Q: What is the target, and which sequences are we starting from?
The target sequence is: MRVLAWSIFFALNVVSVVHGQSNPVLVELYYESLCPYCQEFFLNQLNGTQNILQDSGIMEVRIYPYGNAQQEQLPDGSWNFTCQHGHRECLGNIAEACILDEAQYDPALFMNVIACMEASNDPADATEACVKQWSKLDYDQINTCREGPKGIKLHHEMGLKTESLDPEHNFVPWIVVDGKHSNDIQNQAQDNLLKFVCESFGGEKPSECQEVKSVWDRMLALYQRIKIDIL
The starting design, a nanobody, is: EVQLVESGGGLVQAGESLRLSCAASGSITTIDITGWYRQPPGKQREGVAAILANGITDYAESVKGRFAISKANAKNTVYLQMNSLRPEDTAVYYCKVLYQERTYWGQGTQVTVSS

Computed backbone of the complex, before any changes:
């Protein structure tokens, strides 16, 4: 008695169908820690927009603390910085760069911390309290970074990125969206970042997006229409 | 380079009036749009009123019939007349301009309306 059962083993290929997704809107902020307009943008636009949109996946954020600083290489190969609002701004920039590094540049990990620091009149001094209140990041590693050569190196690298801007920045906060800067991008993003990102996203808008037409938006649209009719 | 100076803020009682001014300085030509914003304590900045260079105006619903925006072209100055003030009008008031394709903000003036 021989029963030959040919078991044809069909390997089921599970094909995960990845539905086409539009790329997230990339928002890059070039700033400095003691600029009042940078602090305002963090508190009134960036932190709130990130928290609203973080689970939607439509916005990617990168921030670069350096701004209008200048740098000079020292004889030992280290760097000296001159910051627009004084030495405390350099310390704030460095502390924020160290937080970005510890957070692995993930806005979900750093944004509430940086916004907390930017709400202070001395971001460098606020570092410990903000890190401990708004994150599970390792403050001891952040503090070692900001007090040592790693913090200097990170700030230098932020400077290289900022100094490589084309067009060259001439004020802060300097906002670049999807690799482009213009007065229109700067004005719209700084005025209402949530709205700008929601309108710029090429895919289906998540429910977190609300259309808000401010008085300024209505008047800007009318101004642009009148300008076209005159030309 | 445009510099904006707001003035006319202060402390008033509910039902009273204030007039805010936004003066633009420097060697400037026509300002294309002037707007007023306000930021209530602990809240997001919100638009209040705006005026075009040609005199067209618009308002937020919350201030229609109470606030009036106007301009004096010879002085490069825009006014916000605020009548029938309410405690919820308490805010820092900012002017914003569009000039030569760029926007500029004033430093703000405090308005406090006591009940």
């Amino acid at each position: 008695m021989r029963v030959l059962a040919w078991s044809i083993f069909f390997a089921l290929n599970v094909v995960s169908v990845v539905h086409g997704q539009s790329n997230p809107v990339l928002v890059e902020l070039y700033y400095e820690s003691l600029c009042p307009y940078c602090q305002e943008f963090f508190l009134n636009q960036l932190n709130g927009t990130q928290n609203i949109l973080q689970d939607s996946g439509i916005m990617e954020v990168r921030i670069y603390p350096y701004g209008n600083a200048q740098q000079e290489q020292l004889p030992d190969g280290s760097w000296n910085f001159t910051c627009q609002h004084g030495h405390r701004e350099c310390l704030g920039n460095i502390a924020e760069a160290c937080i970005l590094d510890e957070a692995q540049y993930d806005p979900a990990l750093f944004m509430n911390v940086i916004a907390c620091m930017e709400a202070s009149n001395d971001p460098a001094d606020a570092t410990e309290a903000c890190v401990k209140q708004w994150s599970k990041l390792d403050y001891d590693q952040i503090n070692t970074c900001r007090e040592g050569p790693k913090g200097i190196k990170l700030h230098h690298e932020m400077g290289l990125k900022t100094e490589s801007l084309d067009p060259e920045h001439n004020f802060v906060p300097w906002i670049v969206v999807d690799g482009k800067h213009s007065n229109d991008i700067q004005n719209q993003a700084q005025d209402n970042l949530l709205k700008f990102v929601c309108e710029s996203f090429g895919g289906e808008k998540p429910s977190e997006c609300q259309e808000v037409k401010s008085v300024w938006d209505r008047m800007l649209a009318l101004y642009q229409r009148i300008k076209i009719d005159i030309l | 380079e445009v510099q904006l100076v707001e003035s006319g803020g202060g402390l008033v009682q509910a039902g009273e009036s204030l007039r805010l001014s936004c003066a633009a300085s420097g060697s400037i030509t026509t300002i294309d749009i002037t707007g007023w914003y306000r930021q209530p304590p602990g809240k997001q900045r919100e638009g209040v009123a705006a005026i075009l260079a040609n005199g067209i105006t618009d308002y937020a619903e919350s201030v229609k019939g109470r606030f009036a925006i106007s301009k004096a072209n010879a002085k490069n100055t825009v006014y916000l007349q605020m009548n029938s003030l309410r405690p919820e009008d308490t805010a820092v008031y900012y002017c914003k301009v569009l000039y030569q394709e760029r926007t500029y903000w004033g430093q703000g003036t405090q308005v406090t309306v006591s009940s």

A: The target is gamma-interferon-inducible lysosomal thiol reductase from the copepod Tigriopus californicus, possibly just one domain of it. Enzymes of this family reduce disulfide bonds in proteins sent for breakdown. Every structure and every verdict here is computed; nothing has been tested at the bench.

Q: Where does the nanobody sit?

A: Mostly on helices. In the starting model, the binder's I33, A50, L52, K96 and L98 rest on a greasy patch of the target that includes W216, M219, L220, L222 and Y223. Charge helps at the edges: binder D58 pairs with target R218, and binder E101 with target K227. Numbering runs straight along each chain, not by an antibody scheme.

Q: Characterise the effect of I56T, Y59L, L98M and Q100E together on binding to the target. The first two are in CDR2, the others in CDR3.

A: Predicted binding improves, so this design becomes the baseline. I56 packs on target L222; T56 instead hydrogen-bonds to N47. Y59 gives up a backbone hydrogen bond to R218, and L59 makes only slight contact there. M98 keeps W216 and Y223 and adds L220, while position 100 has no steady contact either way. The pose also shifts, bringing L52 and A53 onto W134 and N54 into a hydrogen bond with the backbone of N112. The new contacts probably outweigh the lost one, but the four substitutions can't be credited separately.

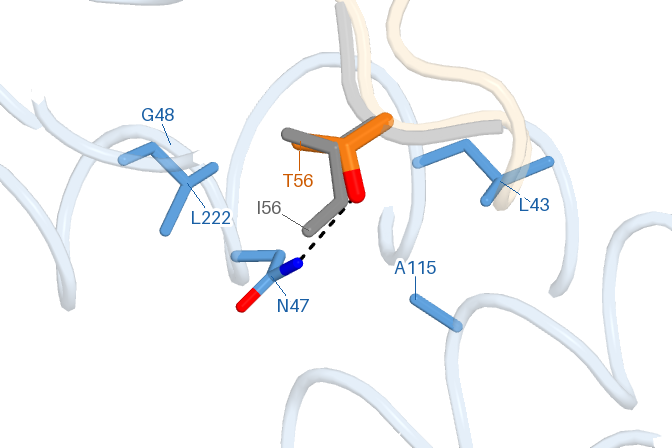
I56T in close-up, with the old side chain gray, the new one orange and target residues, including N47 and L222, blue. Here and below, any dashes link polar atoms that lie close in one sampled model; only those that persist from model to model count as bonds in the text.

Q: Claim: the L59V variant and the baseline bind the target about equally. True or false?

A: False; the variant is predicted to bind worse, and the baseline stays. Both side chains only graze V215 and R218, so the local contacts explain little. The modelled pose moves, however: L52 loses W134 and Y223, and A53 loses W134, while T56 and D58 gain M219. The lost contacts with aromatic residues may be what costs it.

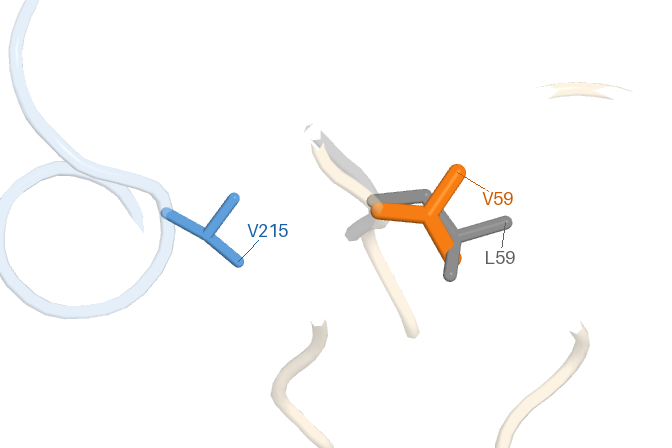
L59V in close-up, near target V215.

Q: What is the expected affinity change for the N54D variant, also in CDR2?

A: A large decrease, so the baseline holds. N54 hydrogen-bonds to the backbone of target N112 and packs on C116 and W134. Aspartate is almost the same size but swaps a neutral amide for a negative charge, which probably suits this spot poorly. The variant has no reliable modelled pose, so its own contacts can't be read.

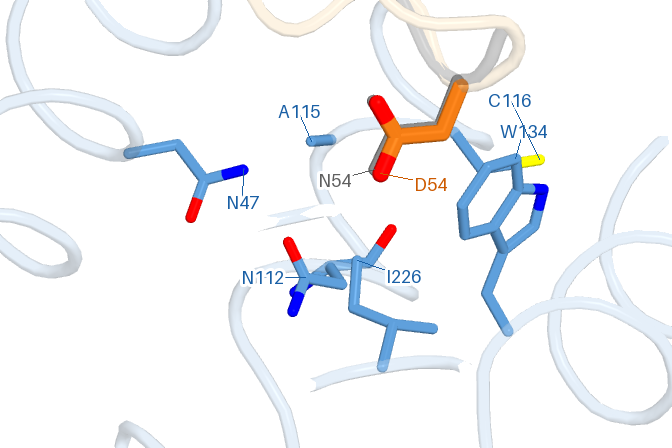
N54D in close-up, with target N112, C116 and W134 among the residues drawn.

Q: I was wondering whether you might tell me if D32W, L52W and E101V together make this binder a weaker binder of the target.

A: Yes, a much weaker binder by prediction; the baseline is unchanged. D32 packs on Y223, L52 reaches W134, M219, L222 and Y223, and E101 forms a salt bridge with K227. Valine can't keep that charge pairing, and two tryptophans add a lot of bulk. Either could be responsible, and this design doesn't separate them.

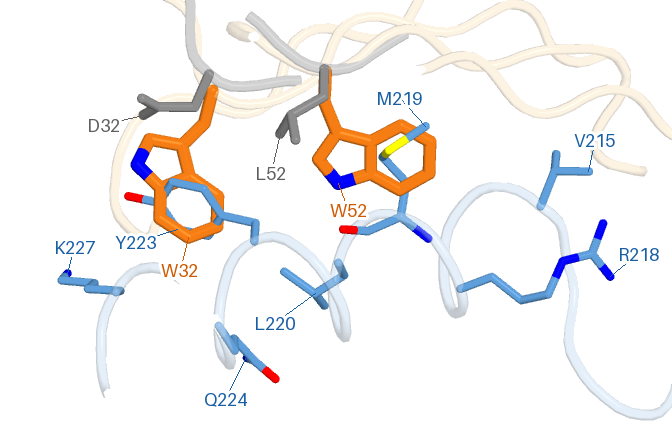
D32W and L52W in close-up, with target M219, L220 and Y223 among the residues drawn.

Q: Rate T56L as positive, negative, or null for affinity.

A: Negative, most likely, and the baseline stays. T56 hydrogen-bonds to target N47 and packs against it. Leucine has no hydroxyl, so it can't replace that bond, which is a plausible reason for the predicted loss. Its placement is too uncertain to show what it touches instead.

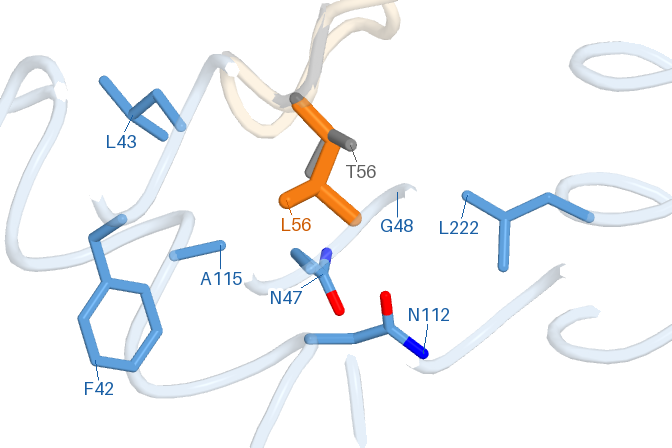
T56L in close-up, with target N47 and L222 among the residues drawn.

Q: What does E101V do to binding, now that it is tried alone?

A: It weakens predicted binding severely, so it is not carried forward. E101 is the CDR3 residue that pairs with positively charged K227 on the target. Valine is uncharged, and losing that pairing is the likeliest reason. Because this is a single substitution, the predicted harm belongs to it alone.

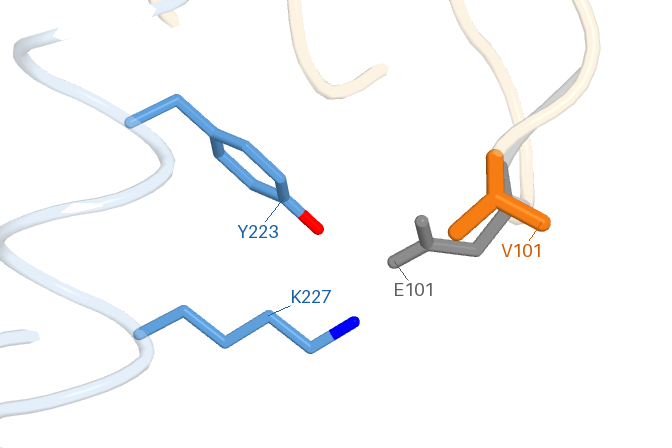
E101V in close-up, with target Y223 and K227.

Q: Characterise the effect of I51F, in CDR2, on binding to the target.

A: Predicted binding improves, and F51 joins the baseline. The contacts hardly say why: isoleucine and phenylalanine both make only marginal contact with M219. The one recorded gain is next door, where A50 now packs on V215 as well as M219. Phenylalanine's extra size may act indirectly through its neighbours, but that is tentative.

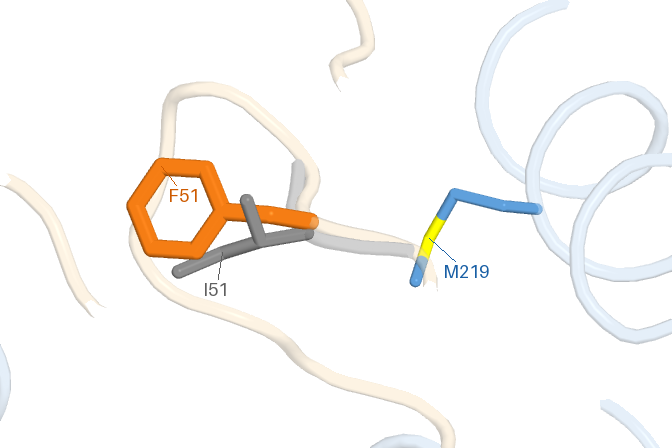
I51F in close-up, beside target M219.

Q: Claim: the variant with T57A, D58P, M98L and E101L binds the target about as well as the baseline. True or false?

A: False; it is predicted to bind far worse, and the baseline stays. T57 hydrogen-bonds to L43 and N44, D58 pairs with R218, M98 packs on W216, L220 and Y223, and E101 hydrogen-bonds to Y223. The substitutions remove polar or charged groups at three of these four positions. E101L may well contribute, since E101V alone also does badly, but the shares can't be divided.

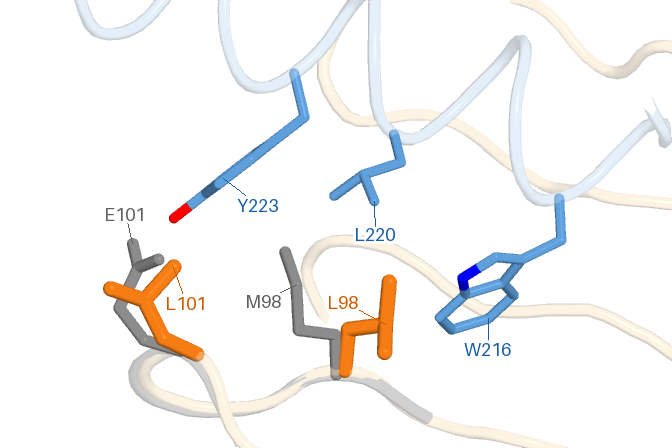
M98L and E101L in close-up, with target W216, L220 and Y223.

Q: What is the expected affinity change for D32E, G35R, L52I and T57L together?

A: A large decrease; the baseline is kept. G35, in CDR1, lies close to target W216 with little contact, and arginine there brings both bulk and charge. T57L also removes a side chain that hydrogen-bonds to L43 and N44. Those are the likelier troublemakers, but no pose is trustworthy and none of the four is isolated.

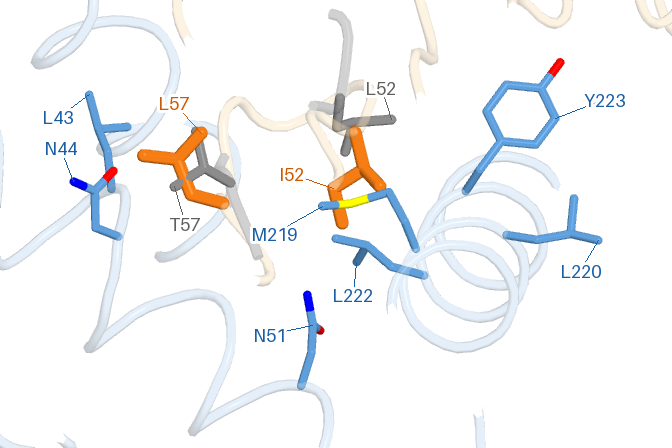
L52I and T57L in close-up, with target L43, N44, M219 and L222 among the residues drawn.

Q: I was wondering whether you might tell me if D58E makes this binder a weaker binder of the target.

A: Not weaker, just equivalent by prediction, so the baseline stays as it is. Glutamate keeps the negative charge, the salt bridge with R218 and the packing on V215. Its longer side chain also touches M219, with no visible benefit. Conserving the charge probably explains the even result.

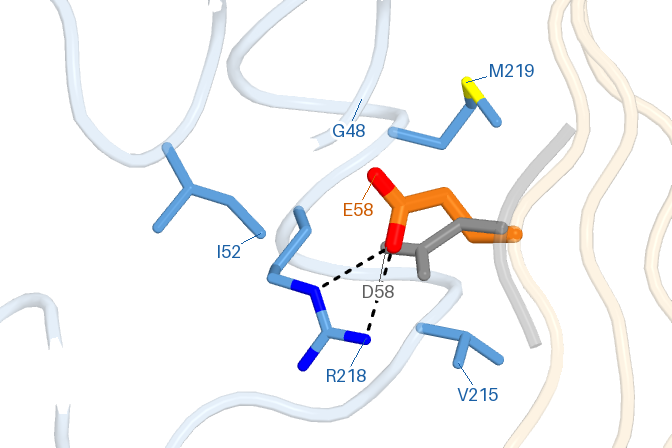
D58E in close-up, with target V215, R218 and M219 among the residues drawn.

Q: Rate T56V as positive, negative, or null for affinity.

A: Negative, most likely; T56 remains in the baseline. Valine is close to threonine in size and still packs on N47, even adding M219. What it lacks is the hydroxyl, and the hydrogen bond to N47 disappears. With T56L also predicted to be worse, that bond looks worth more than extra greasy contact.

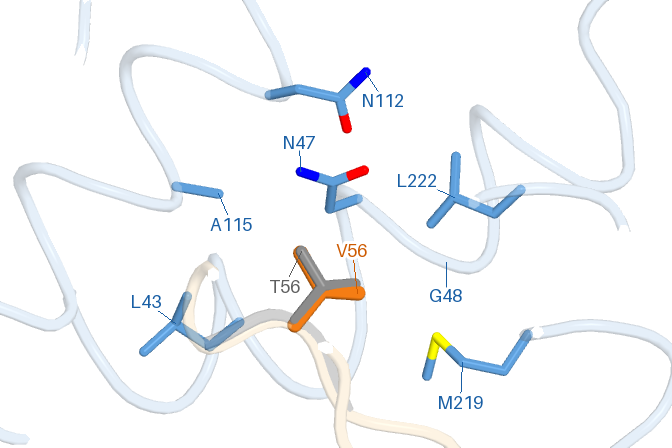
T56V in close-up, with target N47 and M219 among the residues drawn.

Q: What does the set D32E, L52F, D58S and L59V do to binding?

A: It weakens predicted binding badly, and the baseline stands. L59V is already unfavourable alone, though less severely. D58S removes the charge facing R218, and L52F puts a bulky ring where leucine packs among W134, M219, L222 and Y223. Which of these adds most to the damage is unresolved.

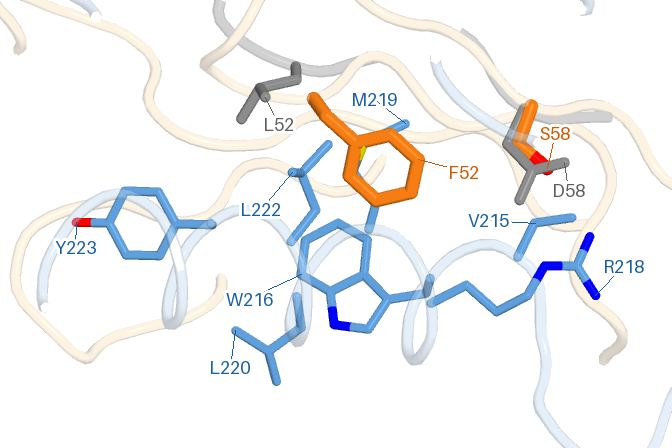
L52F and D58S in close-up, with target V215, R218, M219 and L222 among the residues drawn.

Q: Characterise the effect of F51W, D58E and V97F on binding to the target. V97 is in CDR3.

A: Predicted binding suffers greatly, so nothing changes in the baseline. D58E is neutral alone, which points towards F51W, V97F or the combination. F51 and V97 make only slight contact, with M219 and W216 respectively, and both replacements are larger. Crowding is a reasonable guess, no more.

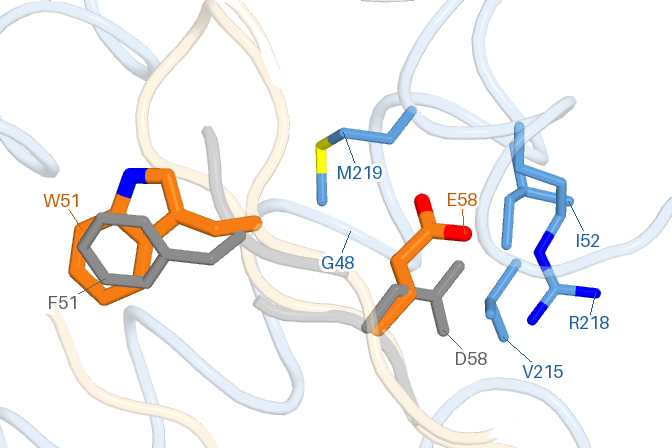
F51W and D58E in close-up, with target V215, R218 and M219 among the residues drawn.

Q: Claim: the A50L variant and the baseline bind the target about equally. True or false?

A: False; the variant is predicted to bind far worse, and A50 stays. This small CDR2 residue packs on V215 and M219. Leucine is equally greasy but considerably larger, so lack of room is the likely problem. No dependable pose is available to confirm it.

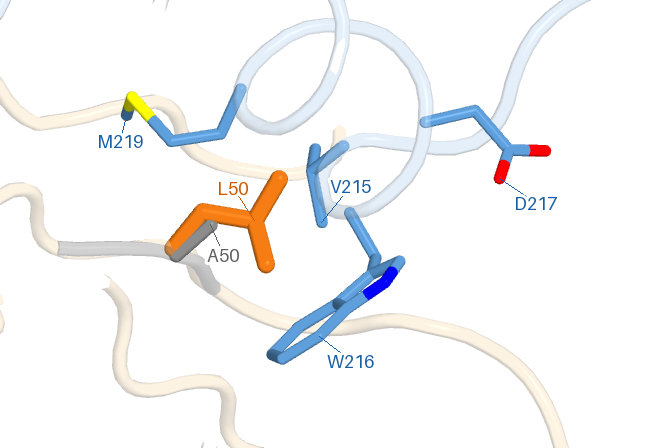
A50L in close-up, with target V215, W216 and M219 among the residues drawn.

Q: What is the expected affinity change for D32G, T57N and D58A together?

A: A large increase, and this design becomes the new baseline. G32 loses the contact with Y223, and A58 keeps V215 but gives up the salt bridge with R218. N57 still hydrogen-bonds to L43 and N44 and now packs on N44. Elsewhere, T56 gains M219 and L222, and K64 hydrogen-bonds to the backbone of D191, though L52 loses M219. The gains may outweigh the losses, but the three substitutions share the credit.

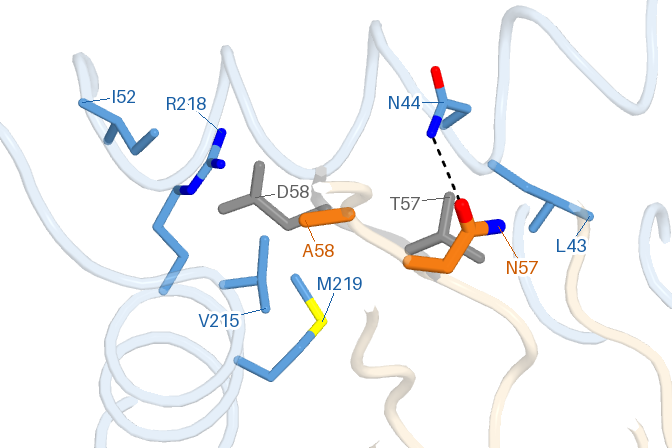
T57N and D58A in close-up, with target L43, N44, V215 and R218 among the residues drawn.

Q: I was wondering whether you might tell me if E101Y makes this binder a weaker binder of the target.

A: Yes, a far weaker binder by prediction, so E101 is retained. It hydrogen-bonds to Y223 and forms a salt bridge with K227. Tyrosine is polar and aromatic but lacks the negative charge. Since valine fails here too, the charge is probably what matters.

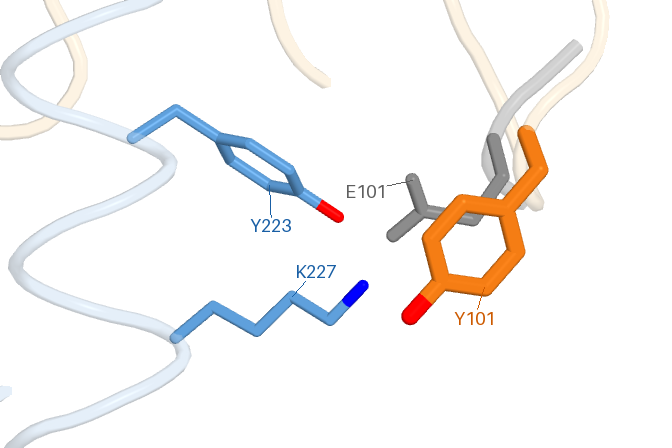
E101Y in close-up, with target Y223 and K227.

Q: Rate F51I, N57T and A58D, which restore earlier residues at all three positions, as positive, negative, or null for affinity.

A: Strongly negative, most likely; the baseline keeps F51, N57 and A58. N57 packs on N44 as well as hydrogen-bonding there, and A58 packs on V215. Returning the charge at position 58 doesn't rescue the design, even though R218 is nearby. The contacts don't fully explain so large a predicted drop, and the three changes aren't separated.

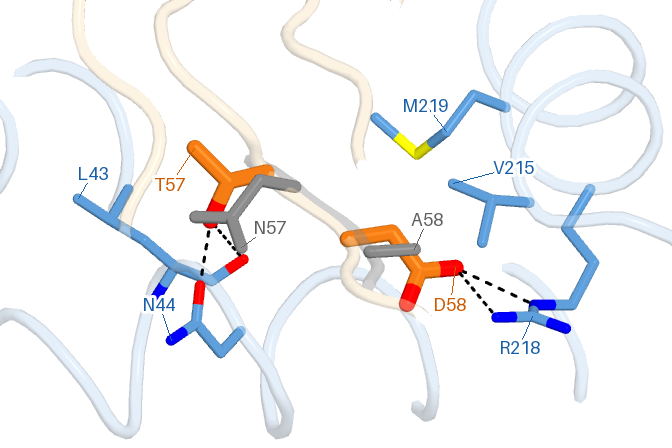
F51I's companions N57T and A58D in close-up, with target L43, N44, V215 and R218 among the residues drawn.

Q: Which design is best overall?

A: The one that introduced D32G, T57N and D58A, on top of I51F and the opening set I56T, Y59L, L98M and Q100E. It is predicted to bind far better than the starting design, through a confidently modelled interface.
The final sequence is: EVQLVESGGGLVQAGESLRLSCAASGSITTIGITGWYRQPPGKQREGVAAFLANGTNALAESVKGRFAISKANAKNTVYLQMNSLRPEDTAVYYCKVMYEERTYWGQGTQVTVSS

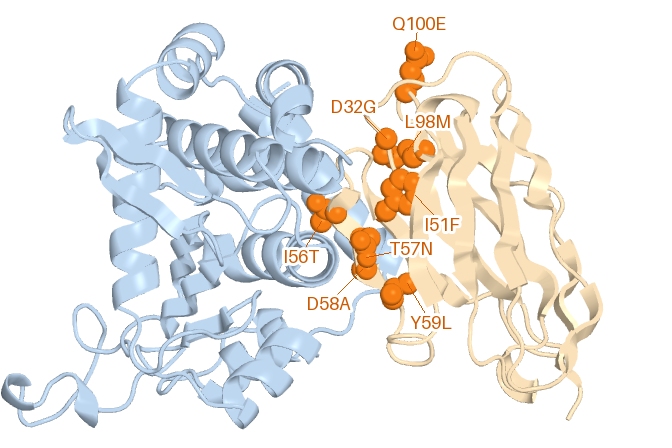
The whole final complex, with the target pale blue, the binder pale orange and side chains that differ from the start as orange spheres.

Q: So what does this target want from a binder?

A: The predictions favor a greasy core with a few exact polar contacts around it. I33, L52 and M98 cover the patch around W216, L220, L222 and Y223, and L52 and A53 also reach W134. Leucine is the safest choice at 52: tryptophan, isoleucine and phenylalanine appear only in failing groups, so none is condemned alone.

Position 50 needs a small side chain, since leucine fails there by itself. Phenylalanine is favored over isoleucine at 51, and leucine over valine at 59, though direct contacts explain neither well.

The polar positions are demanding. Position 54 wants a neutral asparagine, not aspartate. Position 56 wants threonine, whose hydrogen bond to N47 is missing in the valine model and impossible for leucine's side chain. Position 101 wants glutamate facing K227; valine and tyrosine both fail alone. Asparagine at 57 looks good, but only as part of a group.

Not every salt bridge is essential. At 58, aspartate and glutamate are predicted to be equivalent, yet the best design has alanine there and no bridge to R218. Avoid adding bulk at tight positions, removing the charge at 101, or trading the hydrogen bond at 56 for more grease.